# Antibody Fv variants against dihydrolipoamide acyltransferase

The target was dihydrolipoamide acyltransferase from Actinomycetes, possibly a single domain of it.

Target sequence: MSENVEAIRIPKTGVSVTEGAITEWLVSDGDTVEAGAPIYVLGTDKVENEIDAPVGGRIRVLVEADADEAHPVGTLIAEIIQG

Starting Fv, numbered sequentially along each chain: VH: EVQLVESGGGLVQPGGSLRLSCAASGFTFSKFLMNWVRQAPGKGLEWVGEIAIEYFGGTTHYAESVKGRFTISRDDSKNSLYLQMNSLKTEDTAVYYCARDSDYEDARITPDYLLSPWGQGTTVTVSS VL: DIVMTQTPLSLSVTPGQPASISCKSSQSLLLGGGYSALNWVLQKPGQSPQRLIYEASNRDSGVPDRFSGSGSGTDFTLKISRVEAEDVGVYYCMQTLSEITFGQGTKLEIK

Here is the predicted structure of the unmutated complex.
């Protein structure tokens, strides 16, 4: 109830990007992460980028990495529980 | 308080150049995609272009009407967005606004700041 | 480009009466989680644009509750339950799924 749960979603990384894949998780489900720490690798049709945690807390991973499975921008892929 | 302040507008002859600036404050500028939008006198809003954050390569996209003539850049150390306008035409006459886009680090599905705020605008007049 | 079509392009409304503006997109604006990348922007006379509604239905801070947005996918509506004199201006729908595009604008005037 008093926990702050931050949704982690496939980000919009450019004007033409409508989807992206999680090619690799750099942390495990249940890990404590710090704000700014890389947590996964995002693959788009042009590049792979490490994506950083926007906040610190304990990460709950909801979607498995699969370089061949792109998800629409905004798809919930993890949560970070603060507190 | 989040603020965007455009400057650099003025009167220029066709074929001339101008450089517009947008000074940002009150947020972590380097984490946001940024946009330029314009409005010709008596007309609706027209998107000009967007620049991604440096982490994503700082790539730019432009409306077809300005492609090849306008260049968007940013200087994150100065919290500043720029629009270099070359080969100006009379149809480029407009008020030019900068606007903040999304923050890739926002964990929420509905970020409060997609194209909010907008600056006050700076007027470019392209006329003989 | 995603084409945004607003109707009507002009409204003249008696104070206290409702107003409704339609916006249609040429393709779906759905994001993950069922949200739509559709925003409503108001430009009051002599002012810069201000966002009113984001993600189709969420009011920005300070926006009166007489404004409401609805719709999903391709069909969206902005409603003002009771128009006031301060509501005059031009209303634009705006998509942020891809390269940003605006509807043509709807000018709201008091009759």
């Amino acid at each position: 109830m008093s926990e702050n749960v931050e949704a982690i979603r496939i980000p919009k990384t450019g004007v033409s990007v409508t989807e992206g894949a999680i090619t690799e998780w750099l942390v495990s489900d249940g890990d404590t992460v710090e704000a700014g720490a890389p947590i996964y690798v995002l693959g788009t049709d042009k590049v792979e980028n490490e994506i950083d945690a926007p906040v610190g807390g304990r990460i709950r991973v909801l979607v498995e990495a699969d370089a061949d499975e792109a998800h629409p921008v905004g798809t919930l892929i993890a949560e970070i529980i603060q507190g | 308080e989040v603020q965007l302040v455009e400057s650099g507008g003025g009167l220029v002859q066709p074929g001339g150049s101008l450089r517009l600036s947008c000074a940002a404050s009150g947020f972590t500028f380097s984490k946001f995609l940024m946009n330029w939008v314009r409005q010709a006198p008596g007309k609706g809003l027209e998107w000009v272009g967007e620049i991604a954050i440096e982490y994503f390569g700082g790539t730019t996209h432009y409306a077809e009407s300005v492609k090849g003539r306008f260049t968007i850049s940013r200087d994150d150390s100065k919290n500043s967005l720029y629009l270099q306008m070359n080969s100006l035409k009379t149809e480029d006459t407009a008020v030019y606004y900068c606007a903040r886009d999304s923050d890739y680090e926002d964990a929420r599905i509905t970020p409060d700041y997609l194209l909010s705020p907008w600056g006050q605008g700076t007027t470019v007049t392209v006329s003989s | 480009d995603i084409v945004m079509t607003q109707t009507p392009l002009s409204l003249s409304v008696t104070p206290g009466q409702p107003a409704s503006i339609s916006c249609k997109s040429s393709q779906s604006l759905l994001l993950g989680g069922g949200y739509s990348a559709l925003n409503w922007v108001l430009q009051k006379p002599g002012q810069s644009p201000q966002r009113l509604i984001y993600e189709a239905s969420n009011r920005d801070s300070g926006v009166p509750d007489r404004f409401s947005g609805s719709g999903s996918g391709t069909d969206f509506t902005l409603k003002i339950s009771r128009v006031e004199a301060e509501d005059v201006g031009v209303y634009y729908c705006m998509q942020t799924l891809s390269e940003i595009t605006f509807g043509q604008g709807t000018k709201l005037e008091i009759k």

All structures and effects on binding were computed, and none was tested experimentally.

## VH Y55->R

VH Y55, in CDR-H2, hydrogen-bonded to the backbone of target E50. With Y55->R, binding was expected to stay level with the starting design, which remained the parent. The arginine bonded to target N49 instead, so one polar contact probably replaced another.

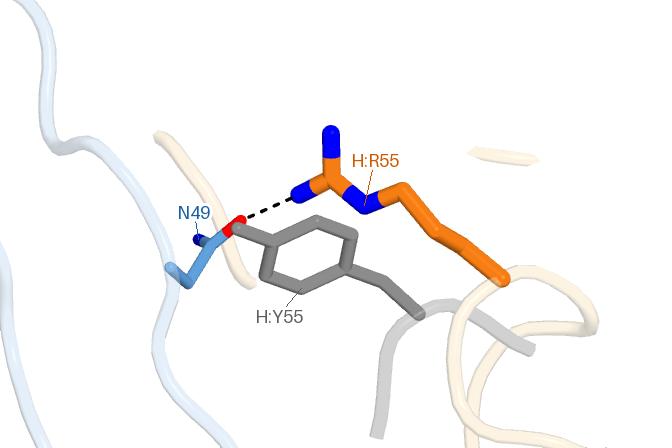
VH Y55->R beside target N49, with the old side chain in gray, the new one in orange and target residues in blue. In every panel, a dashed line is a polar contact in that particular model; the discussion ignores those that don't recur across predictions.

## VH I109->D

VH I109, in CDR-H3, rested against target R9. The I109->D mutation spared predicted affinity and was not retained. The aspartate only grazed target A7 and R9, while VH R108 gained contact with target E6. No salt bridge to R9 appeared, which may explain why the added charge brought nothing.

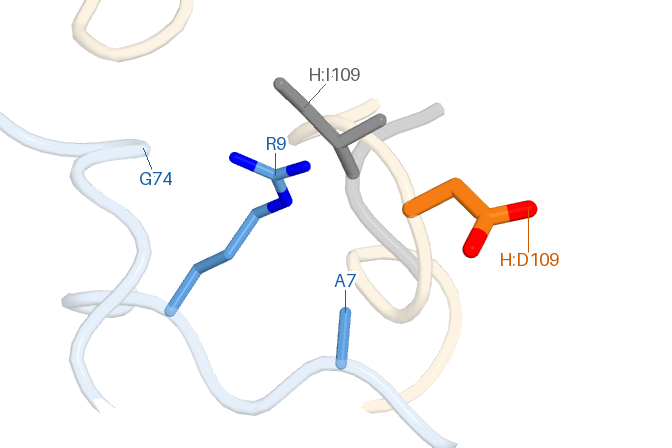
VH I109->D with target A7, R9 and G74.

## VH E105->F and A107->Y

In CDR-H3, VH E105 lay near the like-charged target D52, and VH A107 lightly touched target P54. Together, E105->F and A107->Y were binding-neutral in the model, leaving the parent unchanged. F105 found no stable partner, Y107 packed against P54, and VH Y104 reached target T13. Removing the apparent repulsion while adding packing thus offered no net advantage.

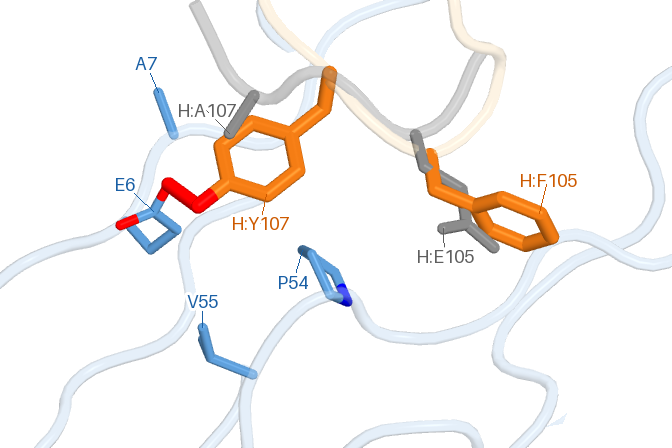
VH E105->F and A107->Y with target E6, A7, P54 and V55.

## VL G32->L

VL G32, in CDR-L1, shared a backbone-to-backbone hydrogen bond with target V73. For the G32->L design, binding was expected to decrease relative to the parent. The complex could not be modeled reliably. Glycine may have suited this close backbone approach because it needs no room for a side chain.

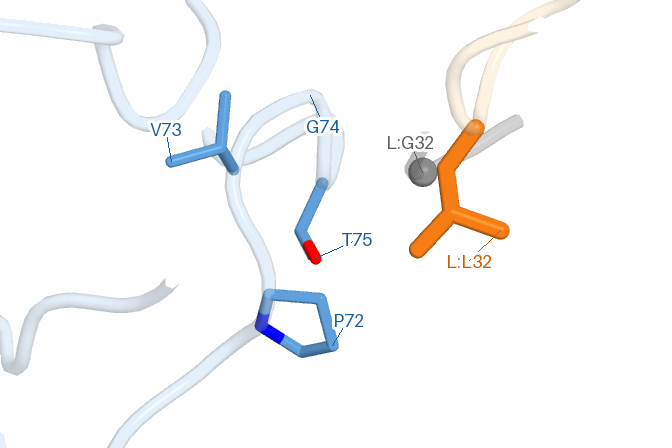
VL G32->L with target P72, V73, G74 and T75.

## VL S98->K

VL S98, in CDR-L3, made only marginal contact with target V15 and S16. The S98->K mutation boosted predicted affinity, and this design became the parent. The lysine lay against target T18 without forming a salt bridge, so the benefit probably did not come from charge pairing.

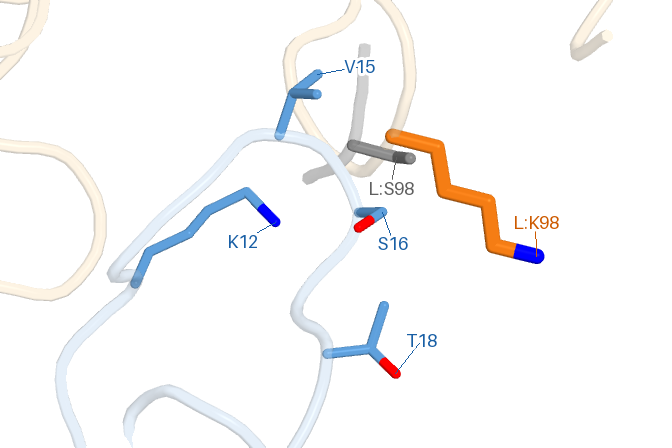
VL S98->K with target K12, V15, S16 and T18.

## VL E99->R and I100->L

Further along CDR-L3, VL E99 brushed target V15 and S16, and VL I100 brushed V15. Combining E99->R with I100->L was a large predicted loss for binding, and both were discarded. No dependable binding arrangement emerged. The charge reversal or the altered branching could have unsettled the loop, but their effects were not separated.

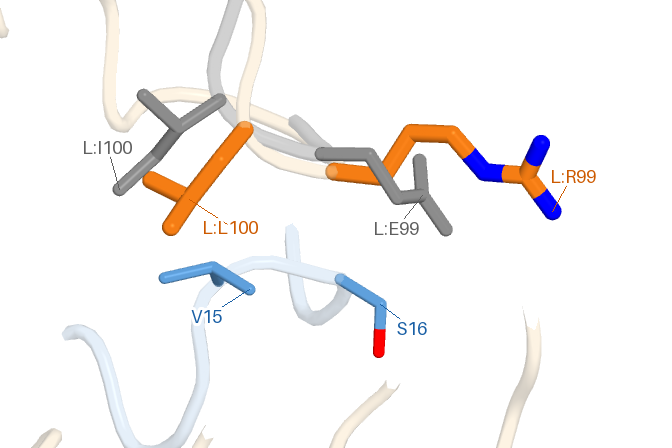
VL E99->R and I100->L with target V15 and S16.

## VL L31->Y and Y35->Q

In CDR-L1, VL L31 packed against target V73, whereas VL Y35 had no consistent target contact. With L31->Y and Y35->Q, binding was expected to fall below that of the parent.

Y31 still met V73, and Q35 remained unengaged. Elsewhere, VL L97 replaced VL K98 against target T18 and lost its backbone hydrogen bond to target K12, while VH H61 lost its bond to target S16. Either mutation may have shifted how the Fv sat on the target.

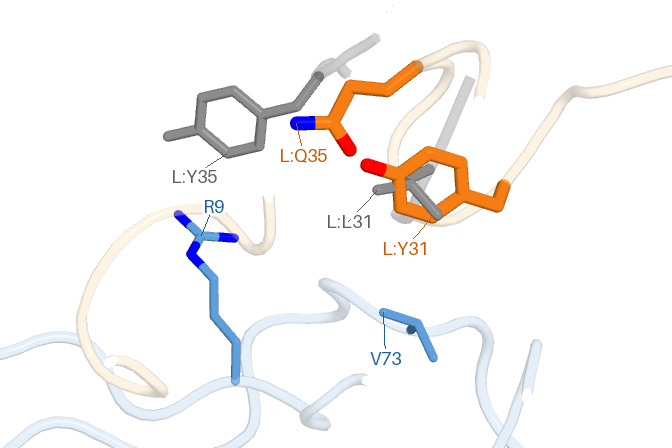
VL L31->Y and Y35->Q with target R9 and V73.

## VH F56->I

VH F56, in CDR-H2, lay across target T13, N49 and I51. The F56->I mutation compromised predicted affinity, so phenylalanine was kept. The placement of the mutant on the target was uncertain. Isoleucine is also hydrophobic, which suggested that the breadth and flatness of the ring mattered here.

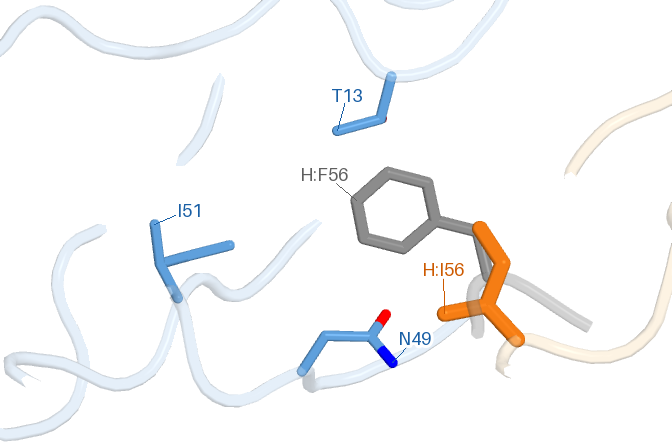
VH F56->I overlaid on the parent's pose, with target T13, N49 and I51.

## VH E105->W and VL E99->M

VH E105 sat near the acidic target D52, and VL E99 skimmed target V15 and S16. Pairing VH E105->W with VL E99->M was a computed loss for binding, and the parent stood.

W105 scarcely reached D52, M99 packed against V15, and VH A107 and VL Y35 gained hydrogen bonds to target R9. However, VH W47, F56 and H61 lost their respective interactions with target V15, I51 and S16. These losses may have outweighed the gains, although neither mutation could be singled out.

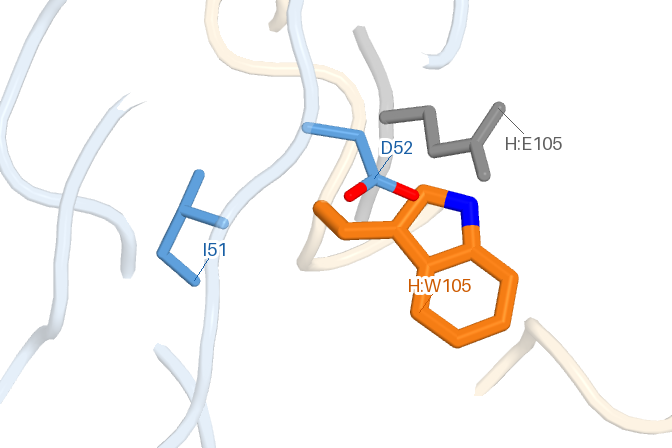
VH E105->W with target I51 and D52.

## VL G33->P

VL G33, in CDR-L1, made glancing contact with target R9 and G74. Once G33->P was introduced, binding was expected to drop far below that of the parent. The model gave no trustworthy complex. Proline restricts the backbone and may have distorted the turn that presented neighboring VL G32 to the target.

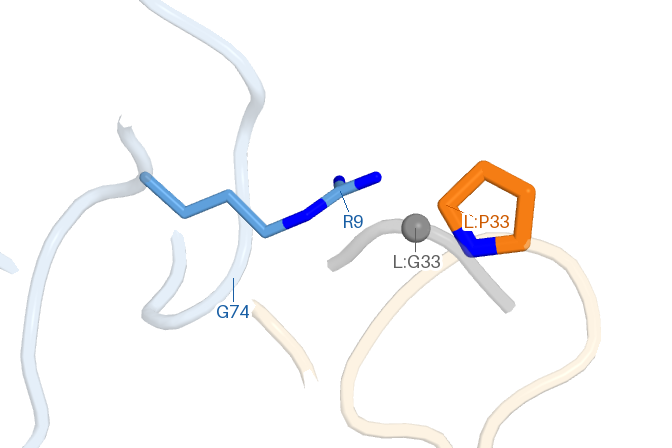
VL G33->P overlaid on the parent's pose, with target R9 and G74.

## VL G32->P

VL G32 still held its backbone hydrogen bond to target V73. The G32->P mutation weakened modeled affinity and was dropped. The new contacts could not be assigned with confidence. Like leucine, proline adds bulk and cannot adopt all of glycine's backbone angles, either of which could explain the result.

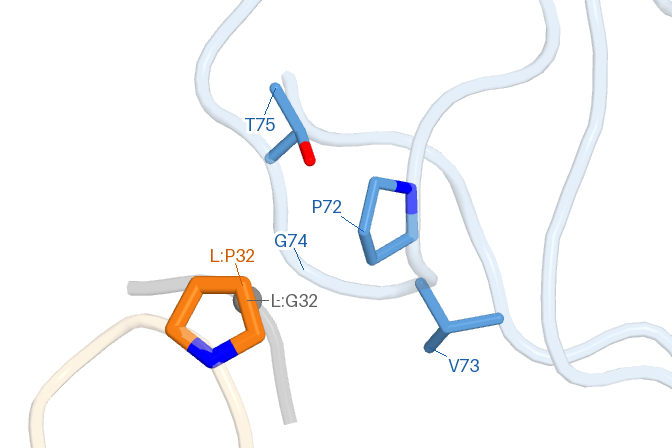
VL G32->P with target P72, V73, G74 and T75.

## VL L31->F and L97->Y

VL L31 contacted target V73, and the backbone of VL L97, in CDR-L3, hydrogen-bonded to target K12. L31->F with L97->Y was a predicted gain for binding, and both joined VL K98 in the new parent.

Both original contacts persisted, while F31 added packing against K12 and Y97 against target T18. The rings probably covered more of the nonpolar portions of these two side chains, though the gain could be credited only to the pair.

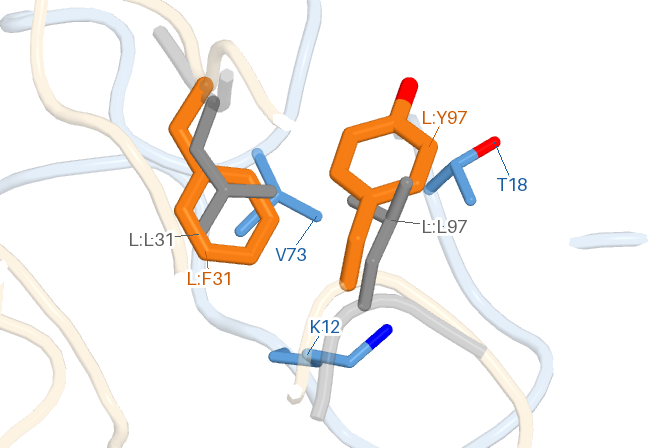
VL L31->F and L97->Y with target K12, T18 and V73.

## VL K98->T

VL K98 leaned on target T18. With K98->T, binding was expected to increase over the parent, and threonine was carried forward. T98 only lightly touched target K12, V15, S16 and T18, but VL I100 now packed against V15. Direct contacts at position 98 did not explain the gain. With VL Y97 also covering T18, a compact residue may have let the loop settle better.

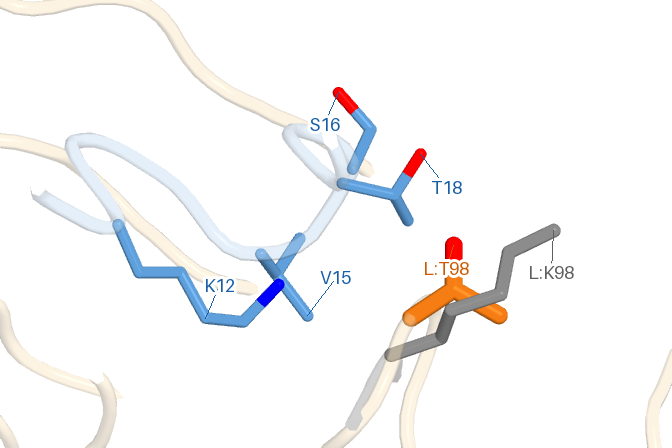
VL K98->T with target K12, V15, S16 and T18.

## VL Y97->T

VL Y97 covered target T18 and bonded through its backbone to target K12. The Y97->T mutation severely compromised predicted affinity, so tyrosine stayed. The backbone bond survived, but the T18 packing disappeared, as did that of VL E99 against target S16. A new contact between VH E50 and target G14 evidently did not compensate, suggesting that position 97 needed a large side chain.

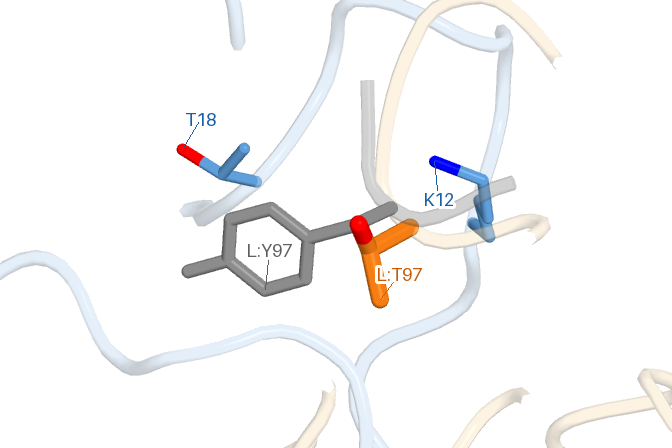
VL Y97->T with target K12 and T18.

## VH Y55->I

In this parent, VH Y55 hydrogen-bonded through its backbone to target N49 and through its side chain to the backbone of target E50. Y55->I was computed to be binding-neutral and was not adopted. The isoleucine made neither bond and only grazed N49, while VH Y113 gained contact with target K12. As arginine had also been tolerated, the tyrosine appeared dispensable.

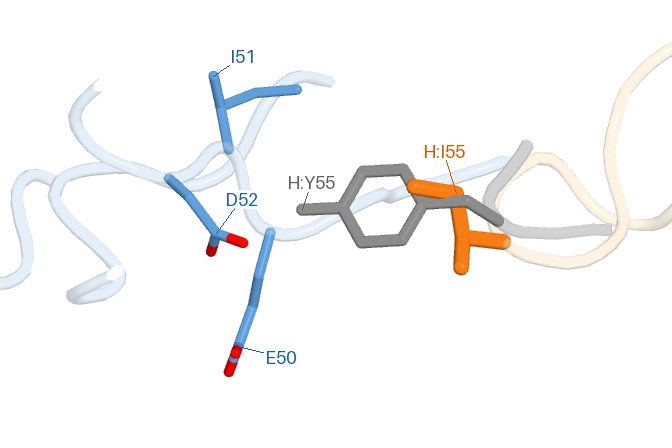
VH Y55->I with target E50, I51 and D52.

## VL G32->Y

The backbone of VL G32 remained bonded to that of target V73. For the G32->Y design, binding was expected to decrease sharply relative to the parent, which was kept.

The tyrosine packed against target G74 and T75, but the V73 bond was gone. VH R108 and I109 also lost their packing against target I51 and P54, respectively, although VH E50 and Y113 gained contacts with target G14 and K12. As with leucine and proline, the added side chain probably prevented the close backbone fit.

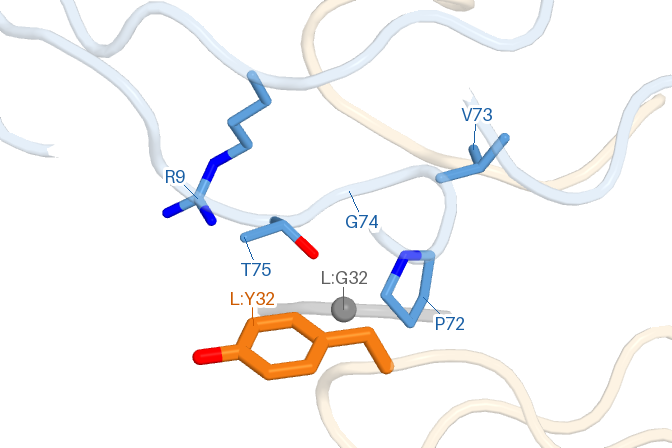
VL G32->Y with target R9, P72, V73, G74 and T75.

## VL L31->F, L97->Y and S98->T combined

The best design carried these three mutations with an unchanged VH. It was predicted to bind far better than the starting Fv, and its interface was modeled with moderate confidence.

Final Fv: VH: EVQLVESGGGLVQPGGSLRLSCAASGFTFSKFLMNWVRQAPGKGLEWVGEIAIEYFGGTTHYAESVKGRFTISRDDSKNSLYLQMNSLKTEDTAVYYCARDSDYEDARITPDYLLSPWGQGTTVTVSS VL: DIVMTQTPLSLSVTPGQPASISCKSSQSLLFGGGYSALNWVLQKPGQSPQRLIYEASNRDSGVPDRFSGSGSGTDFTLKISRVEAEDVGVYYCMQTYTEITFGQGTKLEIK

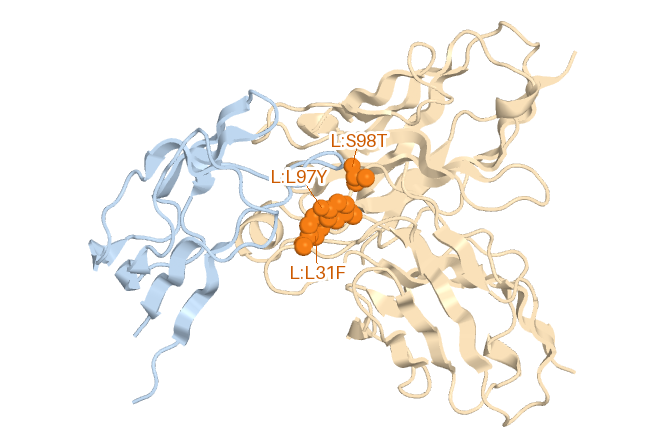
The final complex, with the target in pale blue, the binder in pale orange and the side chains from VL L31->F, L97->Y and S98->T as orange spheres.

The predictions favored aromatic residues at VL 31 and 97, with phenylalanine and tyrosine together covering target K12, T18 and V73. They also favored threonine at VL 98, glycines at VL 32 and 33 for the backbone approach to V73, and the ring of VH F56 against target T13 and N49. Target V15 and S16 were held between VH W47, E50 and H61 and VL E99 and I100. VH R108, I109 and P111 met target I51 through P54, V73 and G74, although most of these supporting positions were not varied individually.

The predictions disfavored bulk or proline at VL 32, proline at VL 33, threonine at VL 97 and isoleucine at VH 56. Replacing VL E99 was also unfavorable, as were VL L31->Y and Y35->Q, but these were examined only within double mutants. The substitutions at VH 55 and 109 were tolerated without benefit. Overall, the models preferred added light-chain packing around target K12 and T18 that left the backbone hydrogen bonds to K12 and V73 intact.